Shaping a nanobody against an HMA domain

Target, an HMA domain-containing protein from the Microgenomates group: MKTGRAEAEGADAEANSMSEPHIQTVRISGITCGACVRLITRKLSQMEEVDAVVSVDLNGLVHAAVNKTCTEEDFEQALTGTLYTVESIQ

Starting nanobody: QVQLQESGGGLVQAGGSLRVSCAASGRTSDDYNWAWFRQAPGKEREFLAAMIRGDRAVYGDSVRGRFTISRDYAKNSVDLQLDGLRPEDTAVYYCAASGPSNKVLLRDNLDYWGQGTQVTVSS

Modelled complex:
């Protein structure tokens, strides 16, 4: 098999987790209304790591374009003072 | 104000490719945000790709690896190359834009929209 994944297999995979433009998908509990969406979106858009919020769906999935990978704790910290919590990052 | 016009839609067989283009006129800047969405009959409008502040391309999970967004500064257009097309990609494809200070690129927060261009993928 001739793929880039095969050539990079078994080497510094963890060391190659550099920041790059990408989307993280964050599931947030409690997104049930437009006001919820506006508050959550505003809080997440204020994160320095977030370039933009690009979608929010009815299942509580938020798609954030980030300039570096964020942890659940990073997203939870952005939601401090709200009733919303991060369930997972997909 | 900005006016957007999509073009390049059409009928293509599964596995084929198509390039849709979004021409912008009016006052834009090099750091405008651009996005492509699509809407199939009976479904909600789906995010496909964005060019954030004219610079960073990001893609929705359903199209990553198959679609490529690019900017043509000379034509003041944002193009979406559609490769590996499937019948479920059949939809109206919409271009949208907003100024660079907007960090919320949701359907309801994008200021300008094109009329859409139909892409039909036959099985």
């Amino acid at each position: 098999m001739k793929t880039g994944r095969a050539e990079a297999e078994g080497a510094d995979a963890e060391a190659n987790s550099m920041s790059e433009p990408h989307i993280q998908t964050v599931r947030i509990s409690g997104i049930t209304c437009g006001a919820c969406v506006r508050l959550i979106t505003r809080k997440l858009s204020q994160m320095e790591e977030v370039d933009a919020v690009v979608s929010v769906d009815l299942n509580g999935l938020v798609h954030a374009a980030v300039n570096k990978t964020c942890t659940e704790e990073d997203f939870e910290q952005a939601l401090t003072g709200t009733l919303y919590t991060v369930e997972s990052i997909q | 104000q900005v006016q957007l016009q999509e073009s390049g839609g059409g009928l293509v067989q599964a596995g084929g490719s198509l390039r849709v283009s979004c021409a912008a006129s009016g006052r834009t800047s090099d750091d405008y945000n651009w996005a492509w969405f699509r809407q199939a009959p009976g479904k909600e409008r789906e995010f496909l790709a964005a060019m954030i502040r004219g610079d960073r391309a990001v893609y929705g999970d359903s199209v990553r690896g198959r679609f490529t967004i690019s900017r043509d500064y000379a034509k003041n257009s944002v193009d979406l190359q559609l490769d590996g097309l499937r019948p479920e990609d059949t939809a109206v494809y919409y271009c949208a834009a907003s100024g660079p200070s907007n960090k919320v690129l949701l359907r309801d927060n994008l200021d300008y929209w094109g009329q859409g261009t139909q892409v039909t993928v036959s099985s």

The site centers on the target strand from D51 to V56, flanked by helix residues T41 and S45 and by a patch around P21, I23 and A65. The binder's CDR3 pairs with the strand, while CDR2 meets D51 and the patch. Numbering is sequential along each chain, rather than by an antibody scheme.

All structures and binding changes here are computed, not measured. Each round modifies the incumbent, the best design so far.

Q: Binder I52 touches target D51, L105 meets A52 and V54, and L106 covers V54 to V56. If I introduce I52D/L105V/L106Y, does predicted binding go down?

A: Yes, sharply, and no reliable complex emerges. An aspartate beside target D51 could repel it, though either leucine substitution might also be responsible.

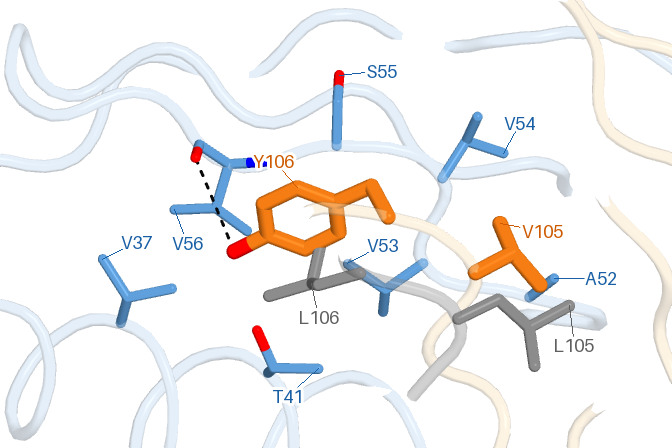
L106Y and L105V near target V53 to V56, with old side chains gray, new ones orange and target residues blue. Only one of the repeated predictions is pictured each time, with dashes for its possible hydrogen bonds; the text counts only contacts that most of the models share.

Q: Binder Y59 grazes target I23, and V104 rests against T41. Would you expect Y59W/V104T to loosen the hold?

A: Yes, the modelled hold loosens. T104 keeps target T41 and hydrogen-bonds to S45, while W59 finds no lasting partner. The new bond may not repay the cost of burying a hydroxyl, or the tryptophan may fit poorly.

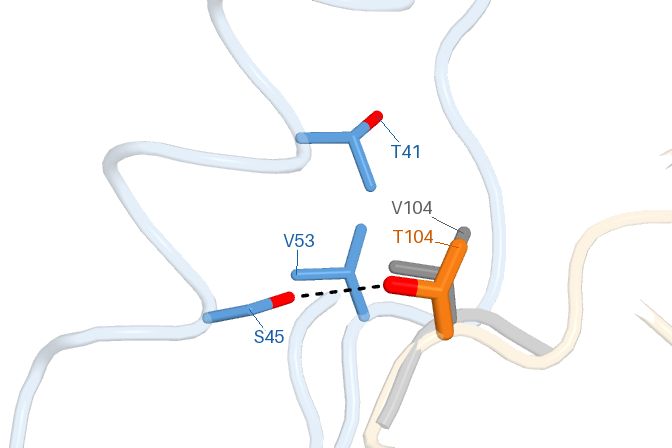
V104T beside target T41, S45 and V53.

Q: Binder R53 and R56 form salt bridges with target D51, and K103 hydrogen-bonds to the backbone of S45 and V50. Can R53K/R56M/K103E out-bind the incumbent?

A: No, it is predicted to fall far short, with no trustworthy placement. Removing positive charge and adding a carboxylate near target D51 probably makes this region inhospitable.

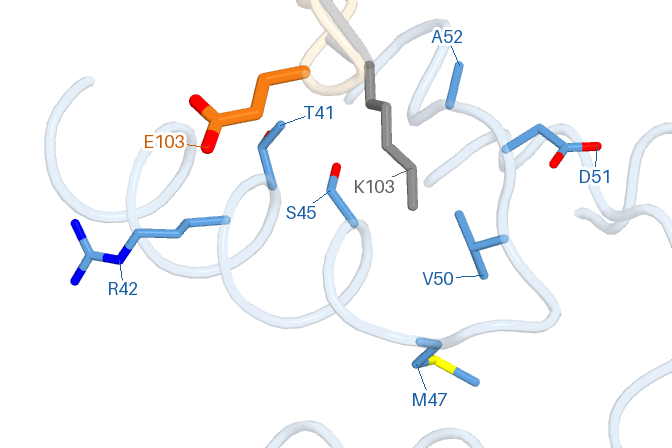
K103E among target S45, V50 and D51.

Q: Binder R56 contacts target P21 and D51, and V104 touches T41. Would you tell me whether R56G/V104I binds more tightly or more loosely?

A: More tightly, by prediction, and it becomes the incumbent. G56 gives up the arginine's contacts, but I104 reaches target S45 as well as T41, and binder R53 gains a hydrogen bond to the D51 backbone. Isoleucine may fill the space against the helix better, although neither substitution is tested alone.

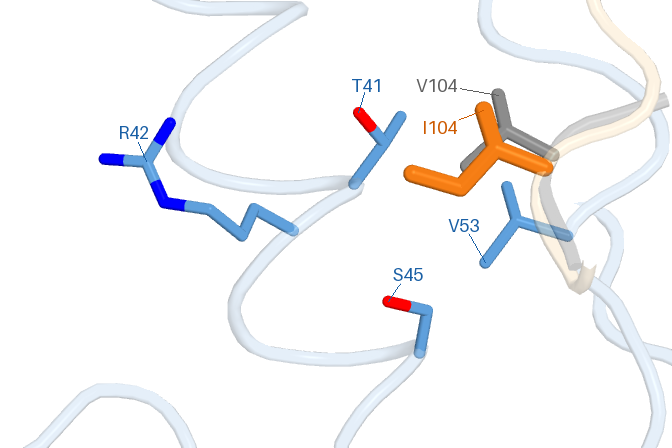
V104I beside target T41, R42 and S45.

Q: Binder I104 lies against target T41 and S45, while L105 touches A52 and pairs its backbone with V53. Does I104V/L105D make the binder stickier?

A: No, it is predicted to be much less sticky, and its position is unresolved. Valine serves in the starting design, so suspicion falls mainly on aspartate, a charged group set against a nonpolar stretch of strand.

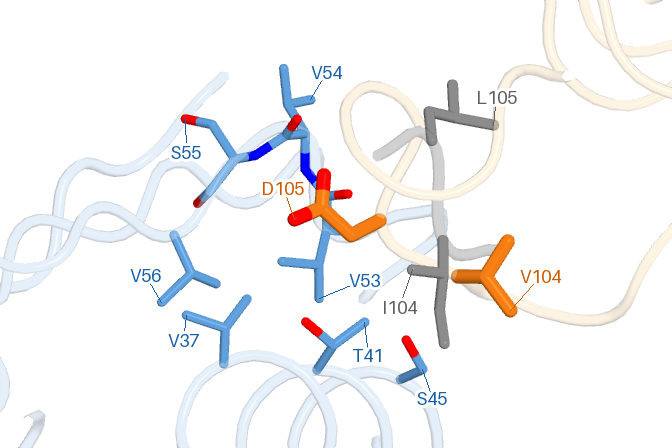
L105D and I104V near target T41, S45, V53 and V54.

Q: Binder L106 sits against target V54 and S55. How does L106E change affinity?

A: It lowers the computed affinity. E106 only skims target V53 to S55, suggesting that glutamate cannot replace leucine's hydrophobic cover.

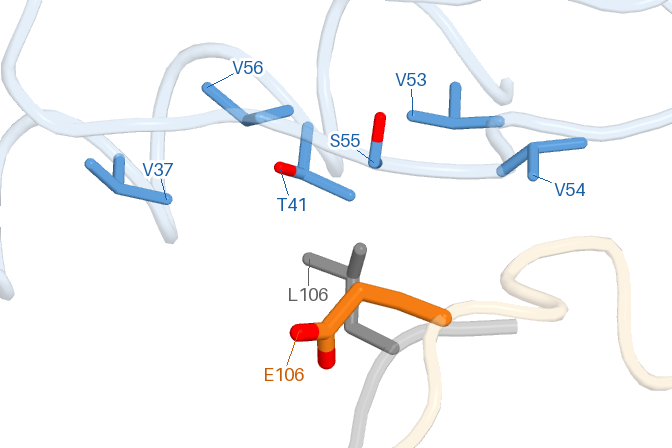
L106E alongside target V53 to V56.

Q: Binder N33 has no persistent target partner, and L106 meets V54 and S55. If I introduce N33Y/L106E, does predicted binding go down?

A: Yes, steeply, leaving no credible complex. L106E alone costs less, so the bulky tyrosine appears to add harm, for reasons the contacts do not reveal.

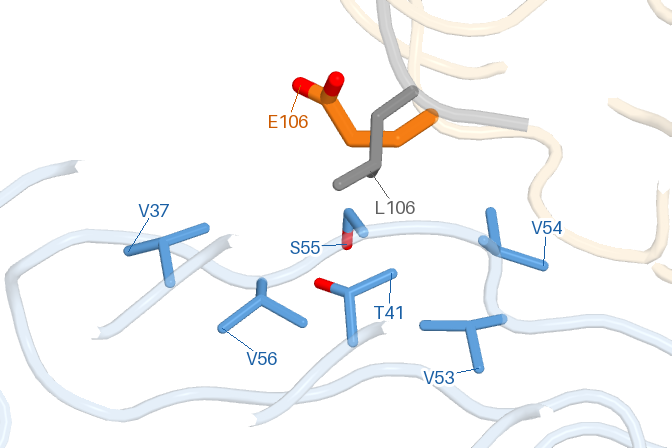
L106E near target V54, S55 and V56.

Q: Binder K103 hydrogen-bonds to the backbone of target S45, M47 and V50, and pairs its own backbone with V53. Would you expect K103G to loosen the hold?

A: Yes, the predicted hold loosens greatly, and the binder has no dependable placement. Glycine removes every side-chain interaction here and may leave the loop too flexible to pair with the strand.

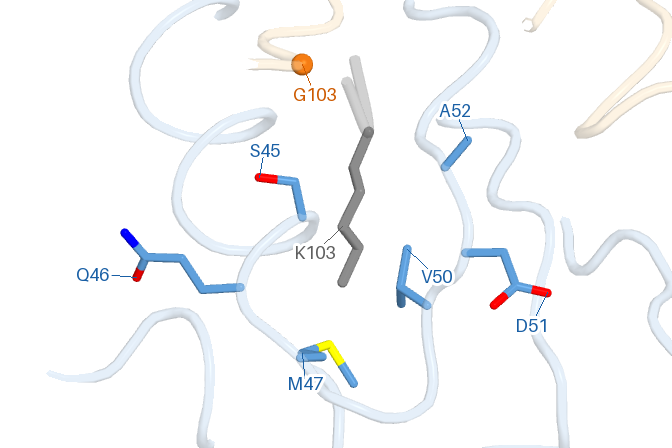
K103G, overlaid on the earlier design's pose, near target S45, M47, V50 and D51.

Q: Binder R107, in CDR3, makes no sustained contact with the target. Can R107P out-bind the incumbent?

A: Yes, in the model it can, and R107P joins R56G/V104I in the incumbent. P107 makes no sustained contact either, so contacts do not explain the gain. Proline restricts the backbone and may hold the preceding residues in their binding shape.

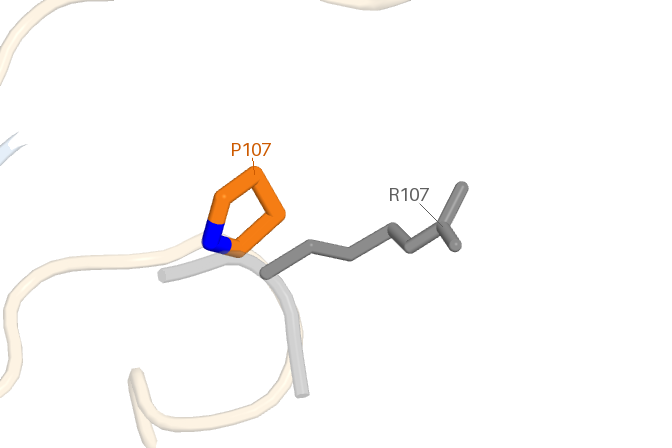
R107P, with no target residue close enough to draw.

Q: Binder G56 brushes target P21, S101 has no regular partner, and I104 meets T41 and S45. Does G56R/S101G/I104V bind more tightly or more loosely?

A: More loosely, the prediction says. R56 restores the salt bridge to target D51 and touches P21 and N67, but V104 loses S45 and binder V58 loses H22. Reduced packing, or added flexibility from G101, may outweigh the bridge.

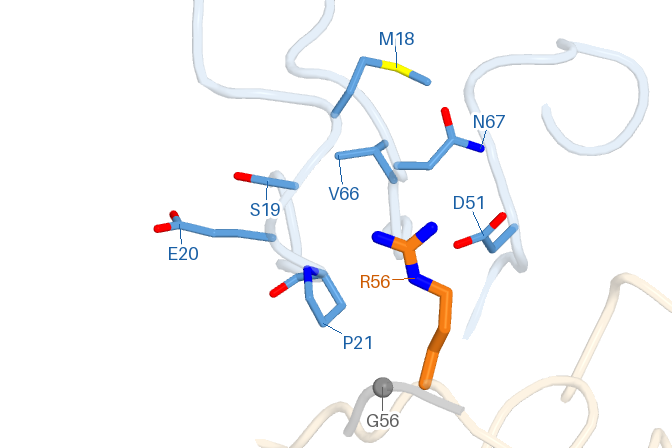
G56R near target P21, D51 and N67.

Q: Binder V58 nestles among target P21, H22, I23 and A65, with G56 skimming P21 and I104 on the helix. Does G56R/V58T/I104T make the binder stickier?

A: No, far less sticky in the model. The binder shifts, and although R56 bridges to target D51, T58 keeps only I23 and T104 only T41. Placing hydroxyls at both nonpolar contacts is the likely cost.

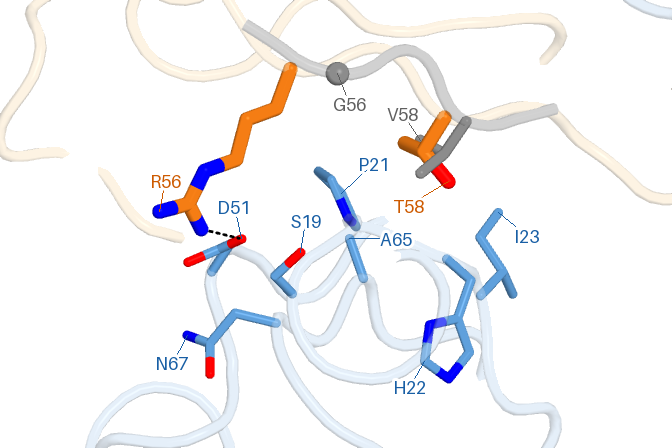
V58T and G56R near target P21, I23, D51 and A65.

Q: With P107 in place, binder L106 spans target V54, S55 and V56. How does L106E change affinity now?

A: Predicted affinity falls a long way. E106 touches target S55 and hydrogen-bonds to the V56 backbone, but both it and binder L105 lose V54. The polar bond apparently cannot compensate for the lost hydrophobic contact.

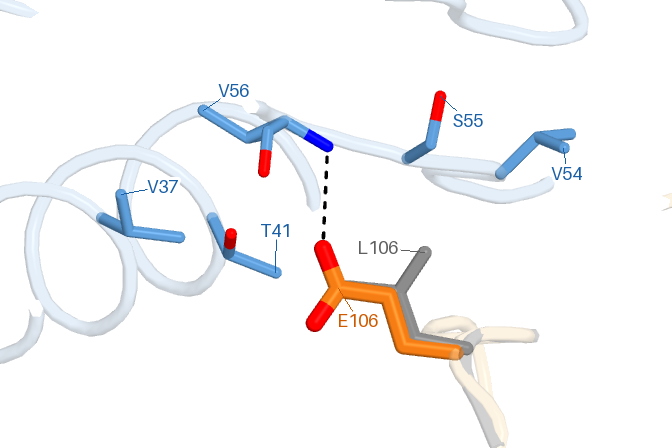
L106E near target V54 to V56, with the old binder overlaid on the new pose.

Q: Binder Y59 grazes target I23, I104 meets T41 and S45, and L106 covers V54 to V56. If I introduce Y59F/I104F/L106G, does predicted binding go down?

A: Yes, heavily. In a displaced complex, F59 reaches target E9 and G10, F104 adds R42, and G106 forms a backbone bond with V54, which binder L105 no longer touches. The added contacts probably fail to replace the missing leucine, though the rings may also crowd the fit.

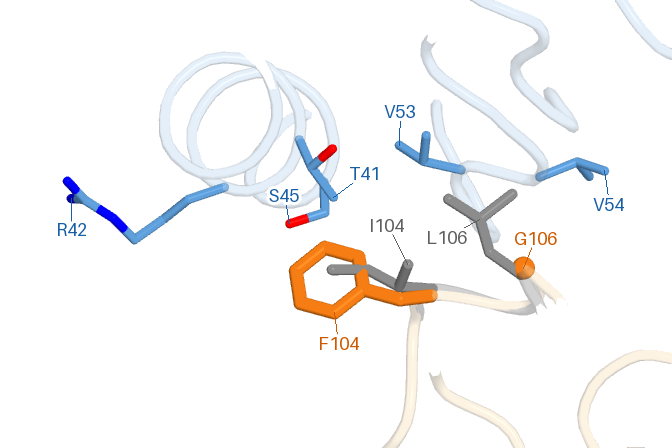
I104F and L106G near target T41, R42, S45 and V54, with the old binder overlaid on the new pose.

Q: Binder G56 lightly touches target P21, and L106 lies along V54 to V56. Would you expect G56R/L106E to loosen the hold?

A: Yes, the computed hold is much looser. R56 bridges to target D51 and E106 bonds to the V56 backbone, but the binder moves and its V58 leaves P21 and H22. The arginine does not appear to rescue L106E.

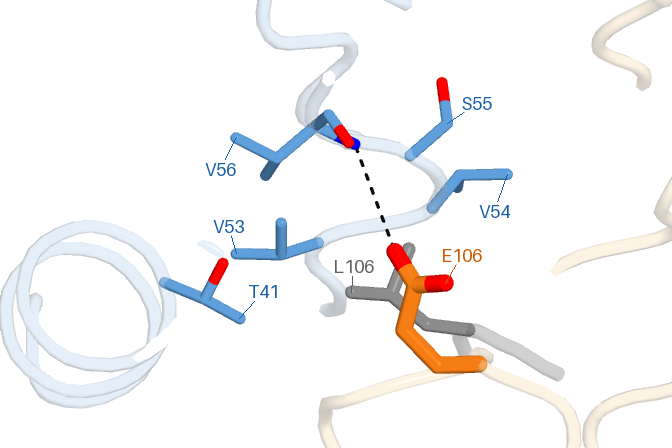
L106E beside target V53 to V56.

Q: Binder D55 has no stable partner, Y59 brushes target I23, and L105 meets A52, V53 and V54. Can D55H/Y59F/L105N out-bind the incumbent?

A: No, it trails far behind in the prediction and docks differently. H55 hydrogen-bonds to target D51 and F59 touches G10, while N105 leaves the strand for T41 and S45. As with aspartate, a polar residue at 105 may undermine the strand pairing.

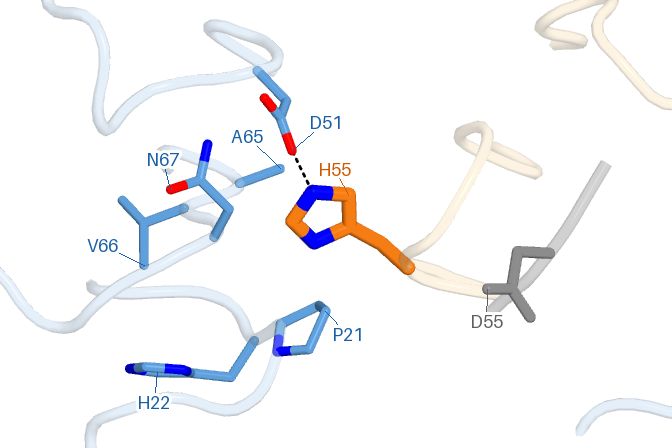
D55H among target P21, D51, A65 and V66, with the old binder overlaid on the new pose.

Q: Binder N33 lacks a lasting contact, and G56 skims target P21. Does N33Y/G56R bind more tightly or more loosely?

A: More loosely, as modelled. Y33 bonds to the target D51 backbone and R56 bridges to its side chain, but binder I52 loses D51 and V58 loses H22 and A65. The tyrosine may be crowding CDR2 out of place.

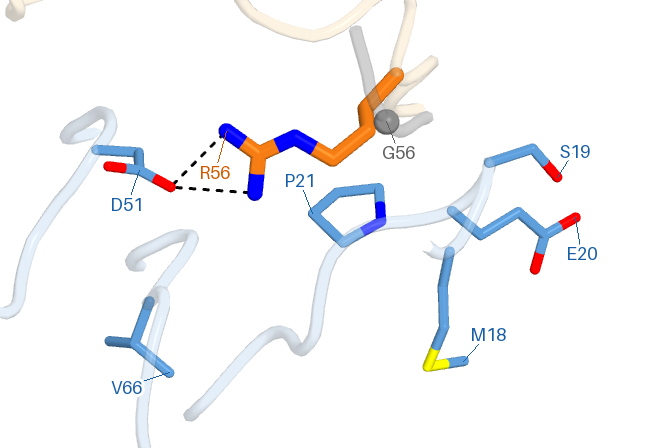
G56R near target S19, P21 and D51.

Q: Binder G56 and Y59 graze target P21 and I23, respectively, while K103 bonds to the backbone of S45, M47 and V50. Does G56R/Y59A/K103H make the binder stickier?

A: Yes, it is predicted to be stickier and becomes the incumbent. The binder shifts, and H103 trades lysine's bonds for one to the target D51 backbone while staying paired with V53. R56 bridges to D51, A59 still grazes I23, and binder L106 loses V54. Histidine and the smaller alanine may allow a better seating, but no substitution can be credited separately.

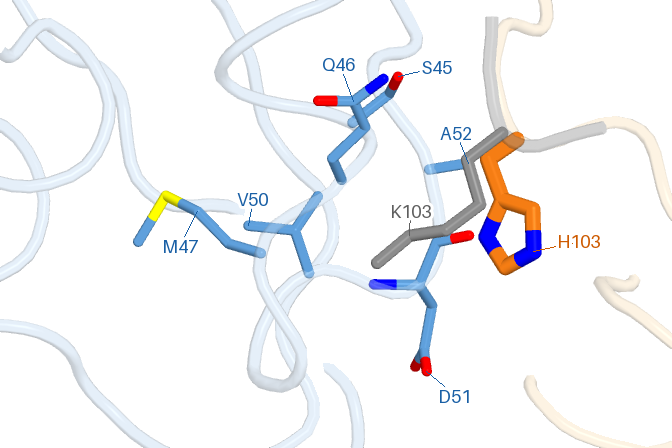
K103H among target S45, V50, D51 and A52.

Q: Binder I52 rests against target D51, and A59 just reaches I23. How does I52L/A59Y change affinity?

A: It greatly lowers predicted affinity. The binder moves, L52 only brushes target D51, A52 and A65, and Y59 gains nothing. Binder R53 loses its bond to the D51 backbone, and V58 loses H22. This seating may need isoleucine's branching, a small residue at 59, or both.

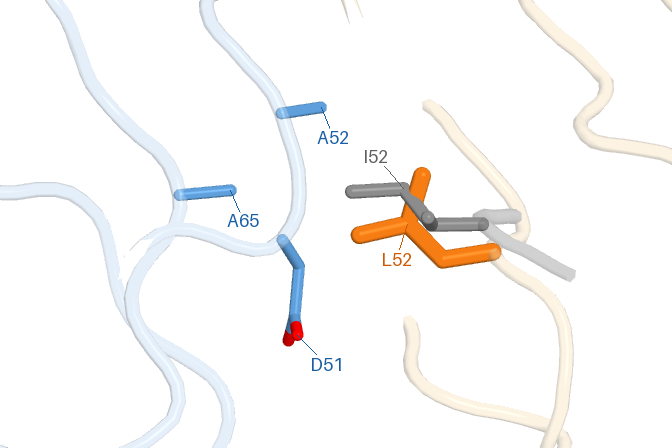
I52L near target D51, A52 and A65.

The best design overall carries Y59A/K103H/V104I/R107P, with R56 restored. It is predicted to bind far better than the start, through a confidently modelled interface.

Final nanobody: QVQLQESGGGLVQAGGSLRVSCAASGRTSDDYNWAWFRQAPGKEREFLAAMIRGDRAVAGDSVRGRFTISRDYAKNSVDLQLDGLRPEDTAVYYCAASGPSNHILLPDNLDYWGQGTQVTVSS

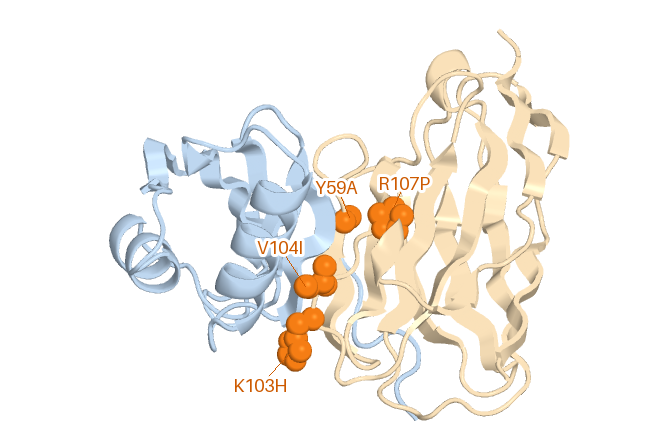
The final complex, with the target pale blue, the binder pale orange and side chains that differ from the start as orange spheres.

The predictions favor a CDR3 that pairs with target V53 through the backbone of binder residues 103 and 105. Position 103 suits a side chain that can donate hydrogen bonds to the target backbone, such as histidine or lysine. Isoleucine at 104 covers target T41 and S45, leucines at 105 and 106 cover the strand, and proline at 107 helps, perhaps by stiffening the loop.

In CDR2, the favored arrangement puts I52, R53 and R56 around target D51 and V58 against P21, H22, I23 and A65, with alanine at 59. The salt bridge from binder R56 appears in both winning and losing designs, so it is no guarantee.

The predictions discourage glycine at 103 and glutamate at 106. With less certainty, because they come in combinations, they also discourage acids near target D51, polar residues at binder 58, 104 and 105, and tyrosine at 33. A new hydrogen bond seldom appears to repay the loss of close nonpolar packing.